Antibody Fv design against a betaproteobacterial cupin

This site on a cupin domain-containing protein from Betaproteobacteria posed a problem of mixed chemistry. It consisted mostly of loops beside a few strand residues, with acidic and basic side chains scattered among small hydrophobic patches. A binder had to cover those patches while accommodating the charges and exposed backbone between them. All structures and binding effects described here were computed, and none was tested experimentally.

Target sequence: MGGPDYSPVFGGCVEGDRMMVAVMRAPAGKFADLHSHPNEQWIYILEGRLEFHIEDQVQILGPGAVIYIPAEKLHKAGALPDSDCVFFTCKDAASGLHGTKHPE

Starting Fv: VH: EVKLEESGGGLVQPGGSLKLSCAASGFKFSIYSLSWVRQTPDKRLELVAATNALGLVAYYPDSVKGRFTISRDRAKNTLYLQMSSLKSEDTAMYYCTRDSPVSPYYLAYWGQGTLVTVSA VL: DIVMTQSQKFMSTSVGDRVTVTCKASQNIDSRLAWYQQKPGQSPKGLIYSASTRASGVPDRFIGSGSGTDFTLTISNVQSGDLAEYFCQQTDYPLLTFGAGTKLELK

Folding the sequences together gives this model.
Amino acid sequence: MGGPDYSPVFGGCVEGDRMMVAVMRAPAGKFADLHSHPNEQWIYILEGRLEFHIEDQVQILGPGAVIYIPAEKLHKAGALPDSDCVFFTCKDAASGLHGTKHPE
Amino acid sequence: EVKLEESGGGLVQPGGSLKLSCAASGFKFSIYSLSWVRQTPDKRLELVAATNALGLVAYYPDSVKGRFTISRDRAKNTLYLQMSSLKSEDTAMYYCTRDSPVSPYYLAYWGQGTLVTVSA
Amino acid sequence: DIVMTQSQKFMSTSVGDRVTVTCKASQNIDSRLAWYQQKPGQSPKGLIYSASTRASGVPDRFIGSGSGTDFTLTISNVQSGDLAEYFCQQTDYPLLTFGAGTKLELK
């Protein structure tokens, strides 16, 4: 399953009745645009490091980190240039798979 | 108002060194990717150094790798480019740039540039 | 490296005309493309990002389009202030690369 046009990540996705889970790969140095979605989203990093922005906060997170993205919160993320980032993620299935780009 | 002001350019001989500075104001310095882009006399634009939002990773094209070092001083809100082993091909206008909060790698802001001339 | 190609180095035009500047990427970059305008003696200025989104303050007559590998910047109703050089840049990969530029000149 490919990601939306604001995000360069790709991977395998399994959708259950209420939850969608995926293992995703963010290519080294590629970055998602600033966006939001109605789903809460959890991310668990398996490999590499992720530069994660939520509102005005920036963190670099590596394997074993758990990231929580509240519903509707503006965020963006990208793998550091030195390696891909592989992560597990889940969202609720009822709100759909894709977020909304922030045009500004 | 976002401002980027470059300084430190000048005339240097081949093999010489020069350190460029970019004084930044009007934004939260630590949360943006910053870079140096040069424009050669034939008007071509080339990235020469970039660093990520927290300044933890730097990257360079092969043309300058090992010769140029980007760094930032968060206390002074200043970005630096240390240039060494300069060649005539390095003659260019050097711009300090900042990315977009919405669209990564889009260079939303550019300084006025500082001229570096490498000539015997 | 992603090579960005602007095949026309110069384009002649008149005030009021419509012109189209092209840019090709050496690989699929989706809509991850920016356009910059540079007037003589000035720094480059952001014009379009994400292939088609105008930067703040950019007039509606500047229209970016395309995706994948083929991109265009169309300027309708050319004004004398639009006589400048235009550069495309891929925003997909962090080692940023630019087209060689297209200079728009008055006939």

Binder residues are marked HC for the heavy chain or LC for the light chain, and unmarked residues belong to the target. Numbering is sequential along each chain rather than following an antibody scheme.

In the starting model, HC CDR1 and CDR2 covered Asp56 and the strand residues Glu51, Val58 and Ile60. HC CDR3 lay along the loop from Gly29 to Leu34 and reached Lys76, Pro103 and Glu104. The light chain met the same loop and both ends of the target. A script chose each substitution and applied it to the incumbent, the best design up to that point.

Variant 1. With LC R32I, predicted binding fell sharply relative to the starting design. In CDR1, LC Arg32 had formed a salt bridge with Asp33 and hydrogen bonds to the backbone of Asp5, Tyr6 and Phe31. Isoleucine offers neither charge nor side-chain donors, which probably left this polar region without a partner. The variant could not be placed reliably on the target, so its own contacts were unknown, and the arginine stayed.

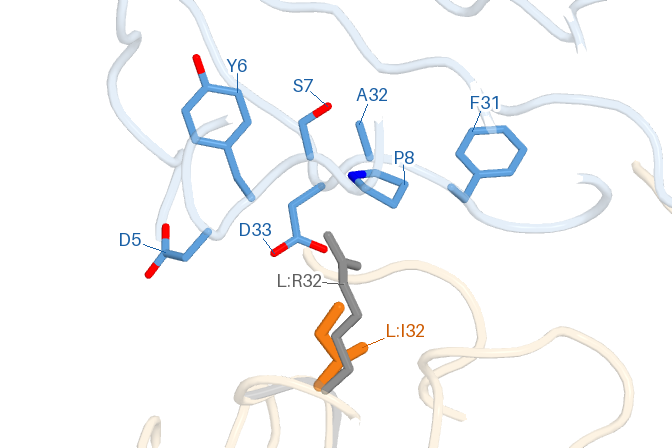
LC R32I is laid onto the earlier design's pose near target Asp5, Tyr6, Phe31 and Asp33, with the old side chain gray, the new one orange and target residues blue. Only one of the repeated predictions is pictured each time, with dashes for its possible hydrogen bonds; only those that persist from model to model count as bonds in the text.

Variant 2. Grafting HC S33H onto the incumbent improved its modeled grip on the target. HC Ser33, in CDR1, had made no consistent contact, whereas histidine rested against Phe31 and Glu51 and hydrogen-bonded to the latter. A ring that also donates a hydrogen bond seemed well suited to a space bordered by an aromatic group and a carboxylate. Although HC Pro104 lost its contact with Asp33, this variant became the incumbent.

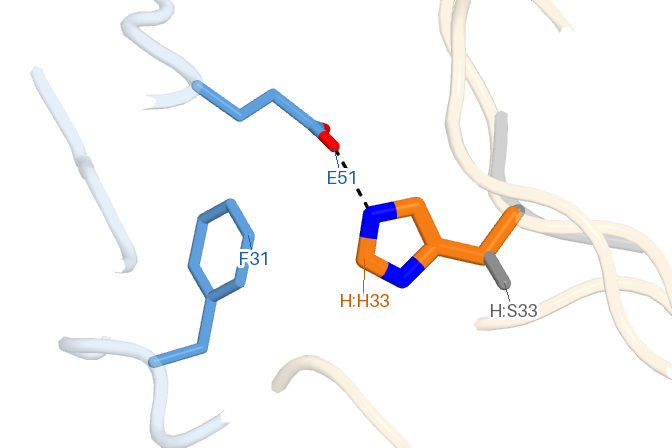
HC S33H is shown with target Phe31 and Glu51.

Variant 3. For HC S100A, the computed binding verdict was unfavorable. In the incumbent, HC Ser100 of CDR3 hydrogen-bonded to Glu104, while alanine only grazed Lys76. The backbone hydrogen bond accepted or donated by framework residue LC Tyr49 also moved from Glu104 to Pro103. Removing the hydroxyl probably weakened the hold on the target's C-terminal end, and serine was retained.

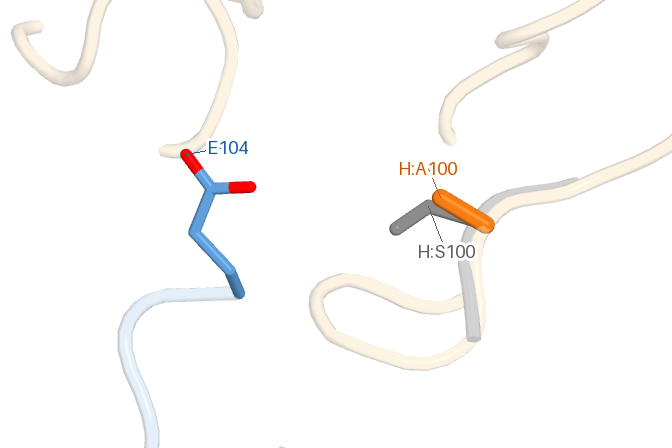
HC S100A is shown with target Glu104.

Variant 4. HC I31D was a large predicted loss for binding. HC Ile31, in CDR1, had lain against Asp56 and Val58. Aspartate would remove nonpolar surface beside the valine and bring a negative charge close to another carboxylate. Either could account for the result, but no dependable pose emerged from which to judge. The substitution was dropped.

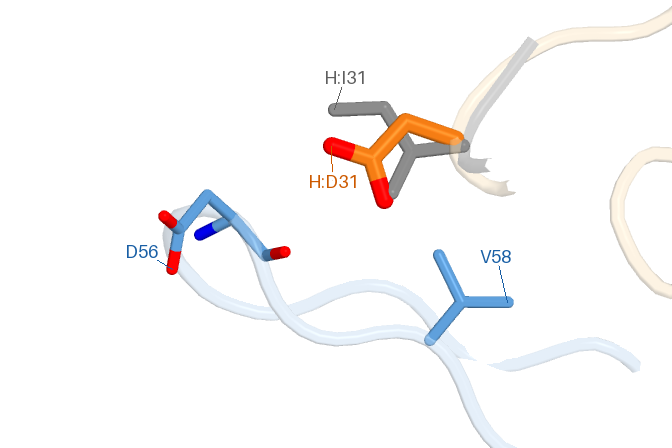
HC I31D is laid onto the earlier design's pose beside target Asp56 and Val58.

Variant 5. Carrying HC H33N, the binder was predicted to underperform the incumbent. Asparagine only brushed Glu51, giving up the histidine's hydrogen bond and its contact with Phe31, and HC Val102 came away from Pro103. Together with the original serine, this suggested that polarity alone was insufficient here and that the ring's reach and flat surface mattered. Histidine stayed.

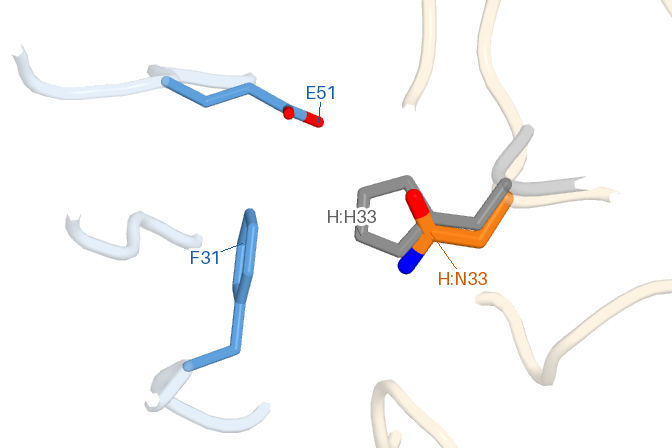
HC H33N is shown with target Phe31 and Glu51.

Variant 6. Upon LC P94F, the complex was expected to form much more readily. Both residues at this CDR3 position contacted Gly29 and Pro81, but phenylalanine added a backbone-to-backbone hydrogen bond with Gly29. Proline lacks an amide hydrogen, so replacing it may have supplied a missing donor, while the aromatic ring suited a glycine and proline surface. Backbone and ring effects could not be separated.

The surrounding interface shifted too. LC Tyr93 gained contact with Gly29, HC Tyr105 reached Lys30, and LC Arg32 bonded to the Ser7 backbone. HC Val57 left Pro81, and both HC Ser100 and LC Tyr49 lost their hydrogen bonds to Glu104. This variant became the incumbent, carrying HC S33H with it.

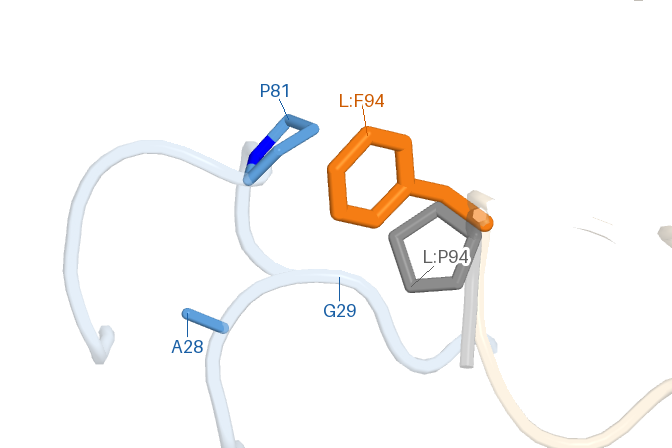
LC P94F is shown with target Ala28, Gly29 and Pro81.

Variant 7. With HC S103A, binding held steady in the model. Serine and alanine alike made only glancing contact with Asp33 from this CDR3 position. The hydroxyl apparently contributed little, despite the nearby carboxylate. With no advantage to the change, the incumbent stood.

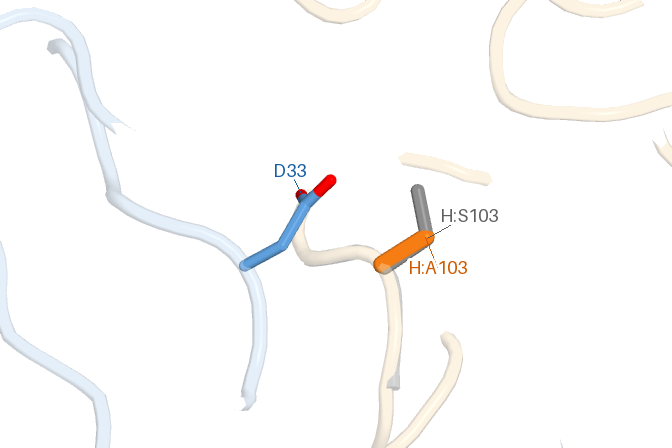
HC S103A is shown with target Asp33.

Variant 8. Introducing HC L56I left the predicted grip essentially unchanged. This CDR2 residue rested against Ile60 in either form, as was reasonable for two hydrophobic side chains of equal size. HC Ser100 regained its hydrogen bond to Glu104 without any evident overall benefit. Leucine was kept.

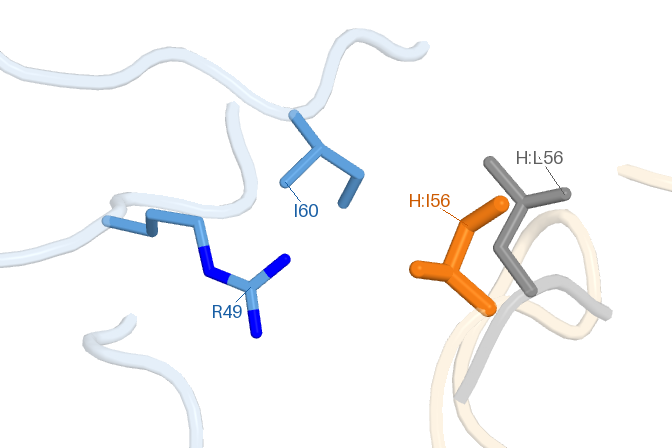
HC L56I is shown with target Arg49 and Ile60.

Variant 9. The modeled verdict on LC R32L was unfavorable. In this incumbent, LC Arg32 hydrogen-bonded to the Ser7 backbone and lay against Pro8. Leucine did neither and merely skimmed Asp33. Both aliphatic replacements had now fared worse, suggesting that the position needed a long polar side chain able to reach the target's N-terminal backbone, even when no salt bridge was present. Arginine remained.

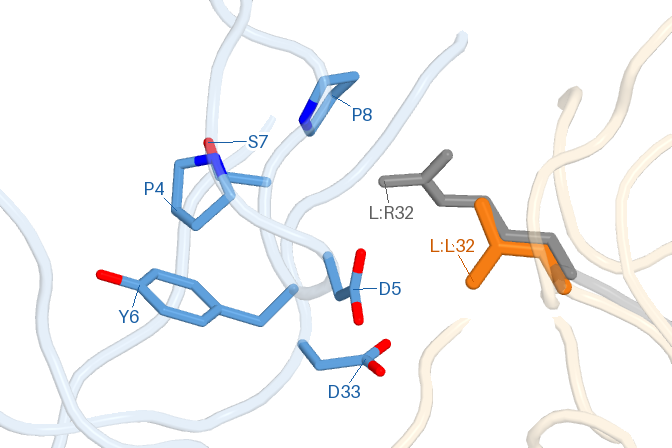
LC R32L is shown with target Pro4 through Pro8 and Asp33.

Variant 10. HC V102R was a computed loss for binding. HC Val102, in CDR3, had paired its backbone with that of Leu34 and nestled against Leu34, His102 and Glu104. Arginine preserved the backbone pairing, added a hydrogen bond to the His102 backbone, and lay along His102, Pro103 and Glu104. It lost the nonpolar contact with Leu34, however. That contact may have been worth more than a new polar bond from a flexible side chain, and valine was retained.

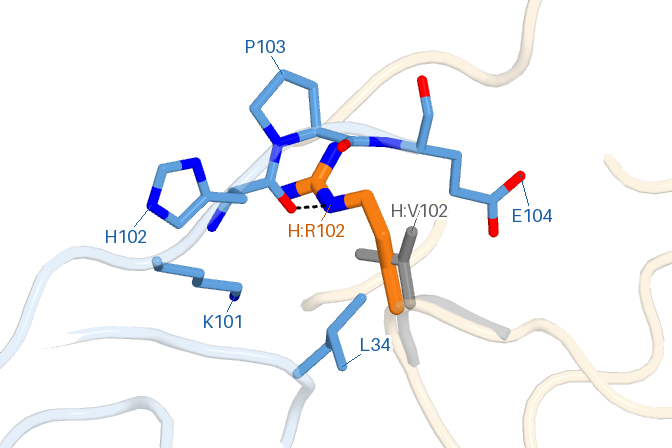
HC V102R is shown with target Leu34 and Lys101 through Glu104.

Variant 11. With LC Y93V, the binder fell short of the incumbent in the prediction. LC Tyr93, in CDR3, had covered Gly29, while valine contacted Lys30 instead. Glycine leaves the backbone exposed, and a broad aromatic residue probably covered it better than a short branched one. Tyrosine stayed.

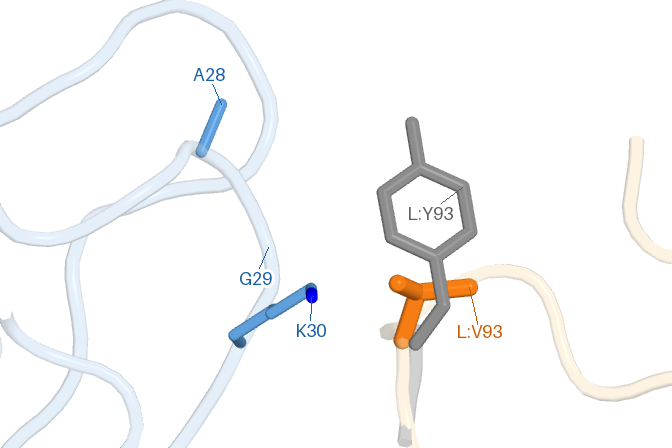
LC Y93V is shown with target Ala28, Gly29 and Lys30.

Variant 12. After HC L56E, the complex was predicted to form about as readily as before. Glutamate retained only a trace of the leucine's contact with Ile60. Since leucine, isoleucine and glutamate performed alike, this contact seemed to contribute little, perhaps because the side chain could turn toward solvent. The incumbent was unchanged.

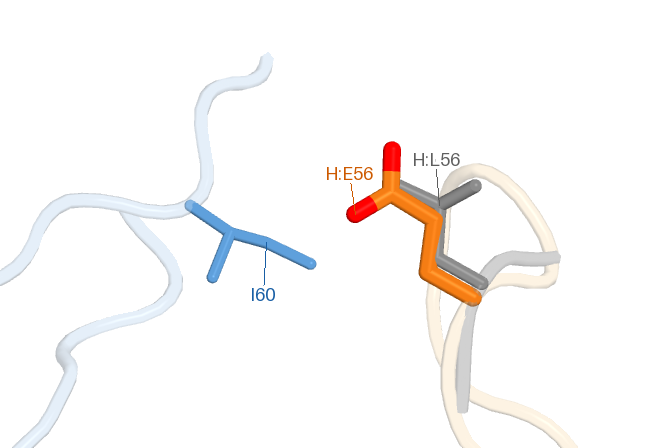
HC L56E is shown with target Ile60.

Variant 13. HC S100A was tried again, now alongside LC Phe94, and modeled binding dropped steeply. Here serine only lightly touched Lys76 and Glu104, and alanine only Lys76, so the direct contacts did not explain the size of the loss. Nearby, HC Val102 lost its backbone hydrogen bond with Leu34, while HC Pro104 regained contact with Asp33. Across both backgrounds, the results suggested that serine helped position HC CDR3 whether or not it bonded to Glu104. It was again retained.

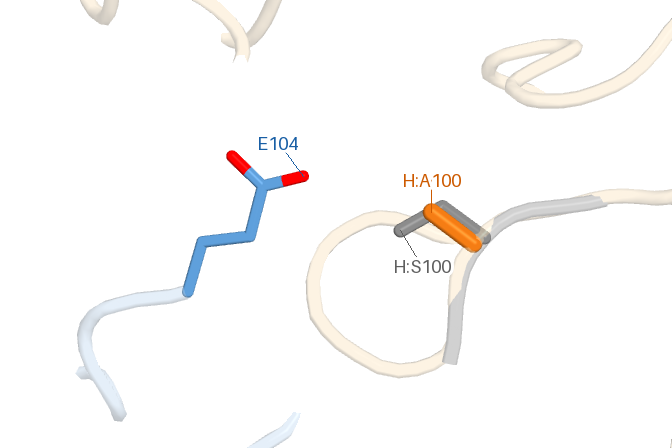
HC S100A is shown with target Glu104.

Variant 14. Placing HC P104L on the incumbent greatly loosened its predicted grip. HC Pro104, in CDR3, had fitted against Phe31 and Ala32, whereas leucine kept only Phe31. HC His33 also lost Phe31 and HC Tyr105 lost Lys30, although HC Ser100 gained a backbone hydrogen bond to Lys76. The compact, rigid proline probably held the loop in a shape that let its neighbors reach the target. The substitution was discarded.

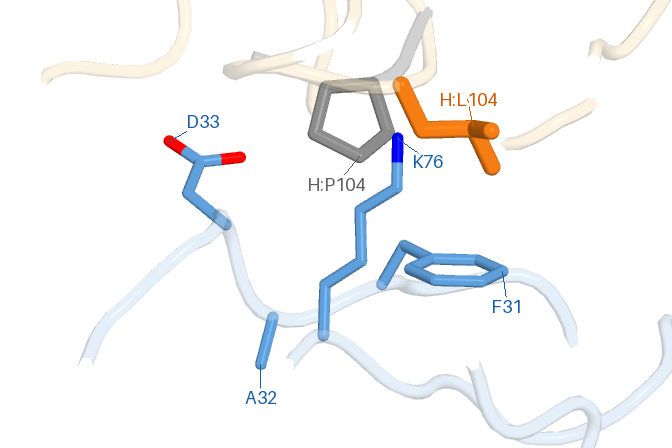
HC P104L is shown with target Phe31, Ala32, Asp33 and Lys76.

Variant 15. For HC P101Y, the predicted binding verdict was favorable. HC Pro101, in CDR3, had contributed a hydrogen bond from its backbone to Lys76. Tyrosine kept that bond and settled against Leu34, His53 and Lys76, whose aliphatic and ring surfaces plausibly suited an aromatic partner. HC Ala53 gained a backbone hydrogen bond to Glu51, and HC Pro104 exchanged contact with Ala32 for Lys76. This variant became the incumbent.

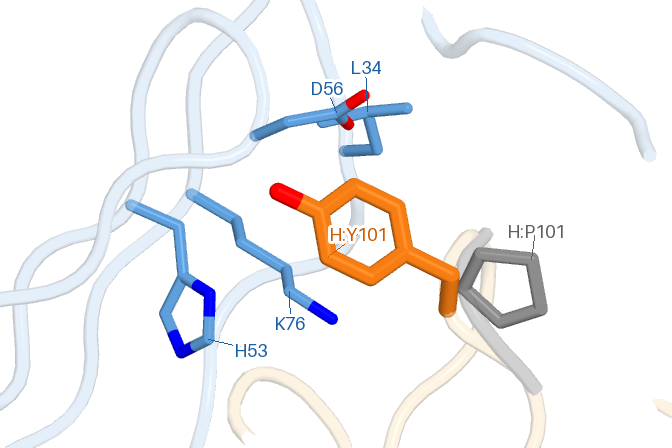
HC P101Y is shown with target Leu34, His53, Asp56 and Lys76.

The best design overall combined HC S33H, LC P94F and HC P101Y. It was predicted to bind far better than the starting Fv, and its interface was modeled with confidence.

Final Fv: VH: EVKLEESGGGLVQPGGSLKLSCAASGFKFSIYHLSWVRQTPDKRLELVAATNALGLVAYYPDSVKGRFTISRDRAKNTLYLQMSSLKSEDTAMYYCTRDSYVSPYYLAYWGQGTLVTVSA VL: DIVMTQSQKFMSTSVGDRVTVTCKASQNIDSRLAWYQQKPGQSPKGLIYSASTRASGVPDRFIGSGSGTDFTLTISNVQSGDLAEYFCQQTDYFLLTFGAGTKLELK

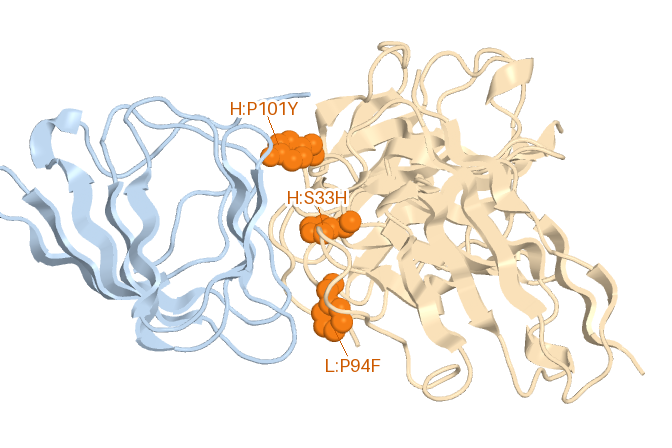
The final complex is shown with the target pale blue, the binder pale orange and the side chains that differ from the start as orange spheres.

For this target, the predictions favored rings placed against the loop from Gly29 to Leu34 and its neighboring residues. These were HC His33 between Phe31 and Glu51, HC Tyr101 against Leu34, His53 and Lys76, LC Tyr93 over Gly29, and LC Phe94 against Gly29 and Pro81, with its backbone free to hydrogen-bond. They also favored keeping the small hydroxyl of HC Ser100, the compact hydrophobic HC Val102 and the rigid HC Pro104, along with nonpolar HC Ile31 beside Asp56 and the long donor LC Arg32 toward the N-terminal backbone. HC Lys28, HC Tyr105 and LC Asp92 contacted the target in both the starting and final models but were never varied.

The models disfavored an acid at HC 31, aliphatic residues at LC 32, smaller side chains at HC 33 or LC 93, alanine at HC 100, arginine at HC 102 and leucine at HC 104. HC 56 and HC 103 tolerated the substitutions tried, with no predicted gain in binding.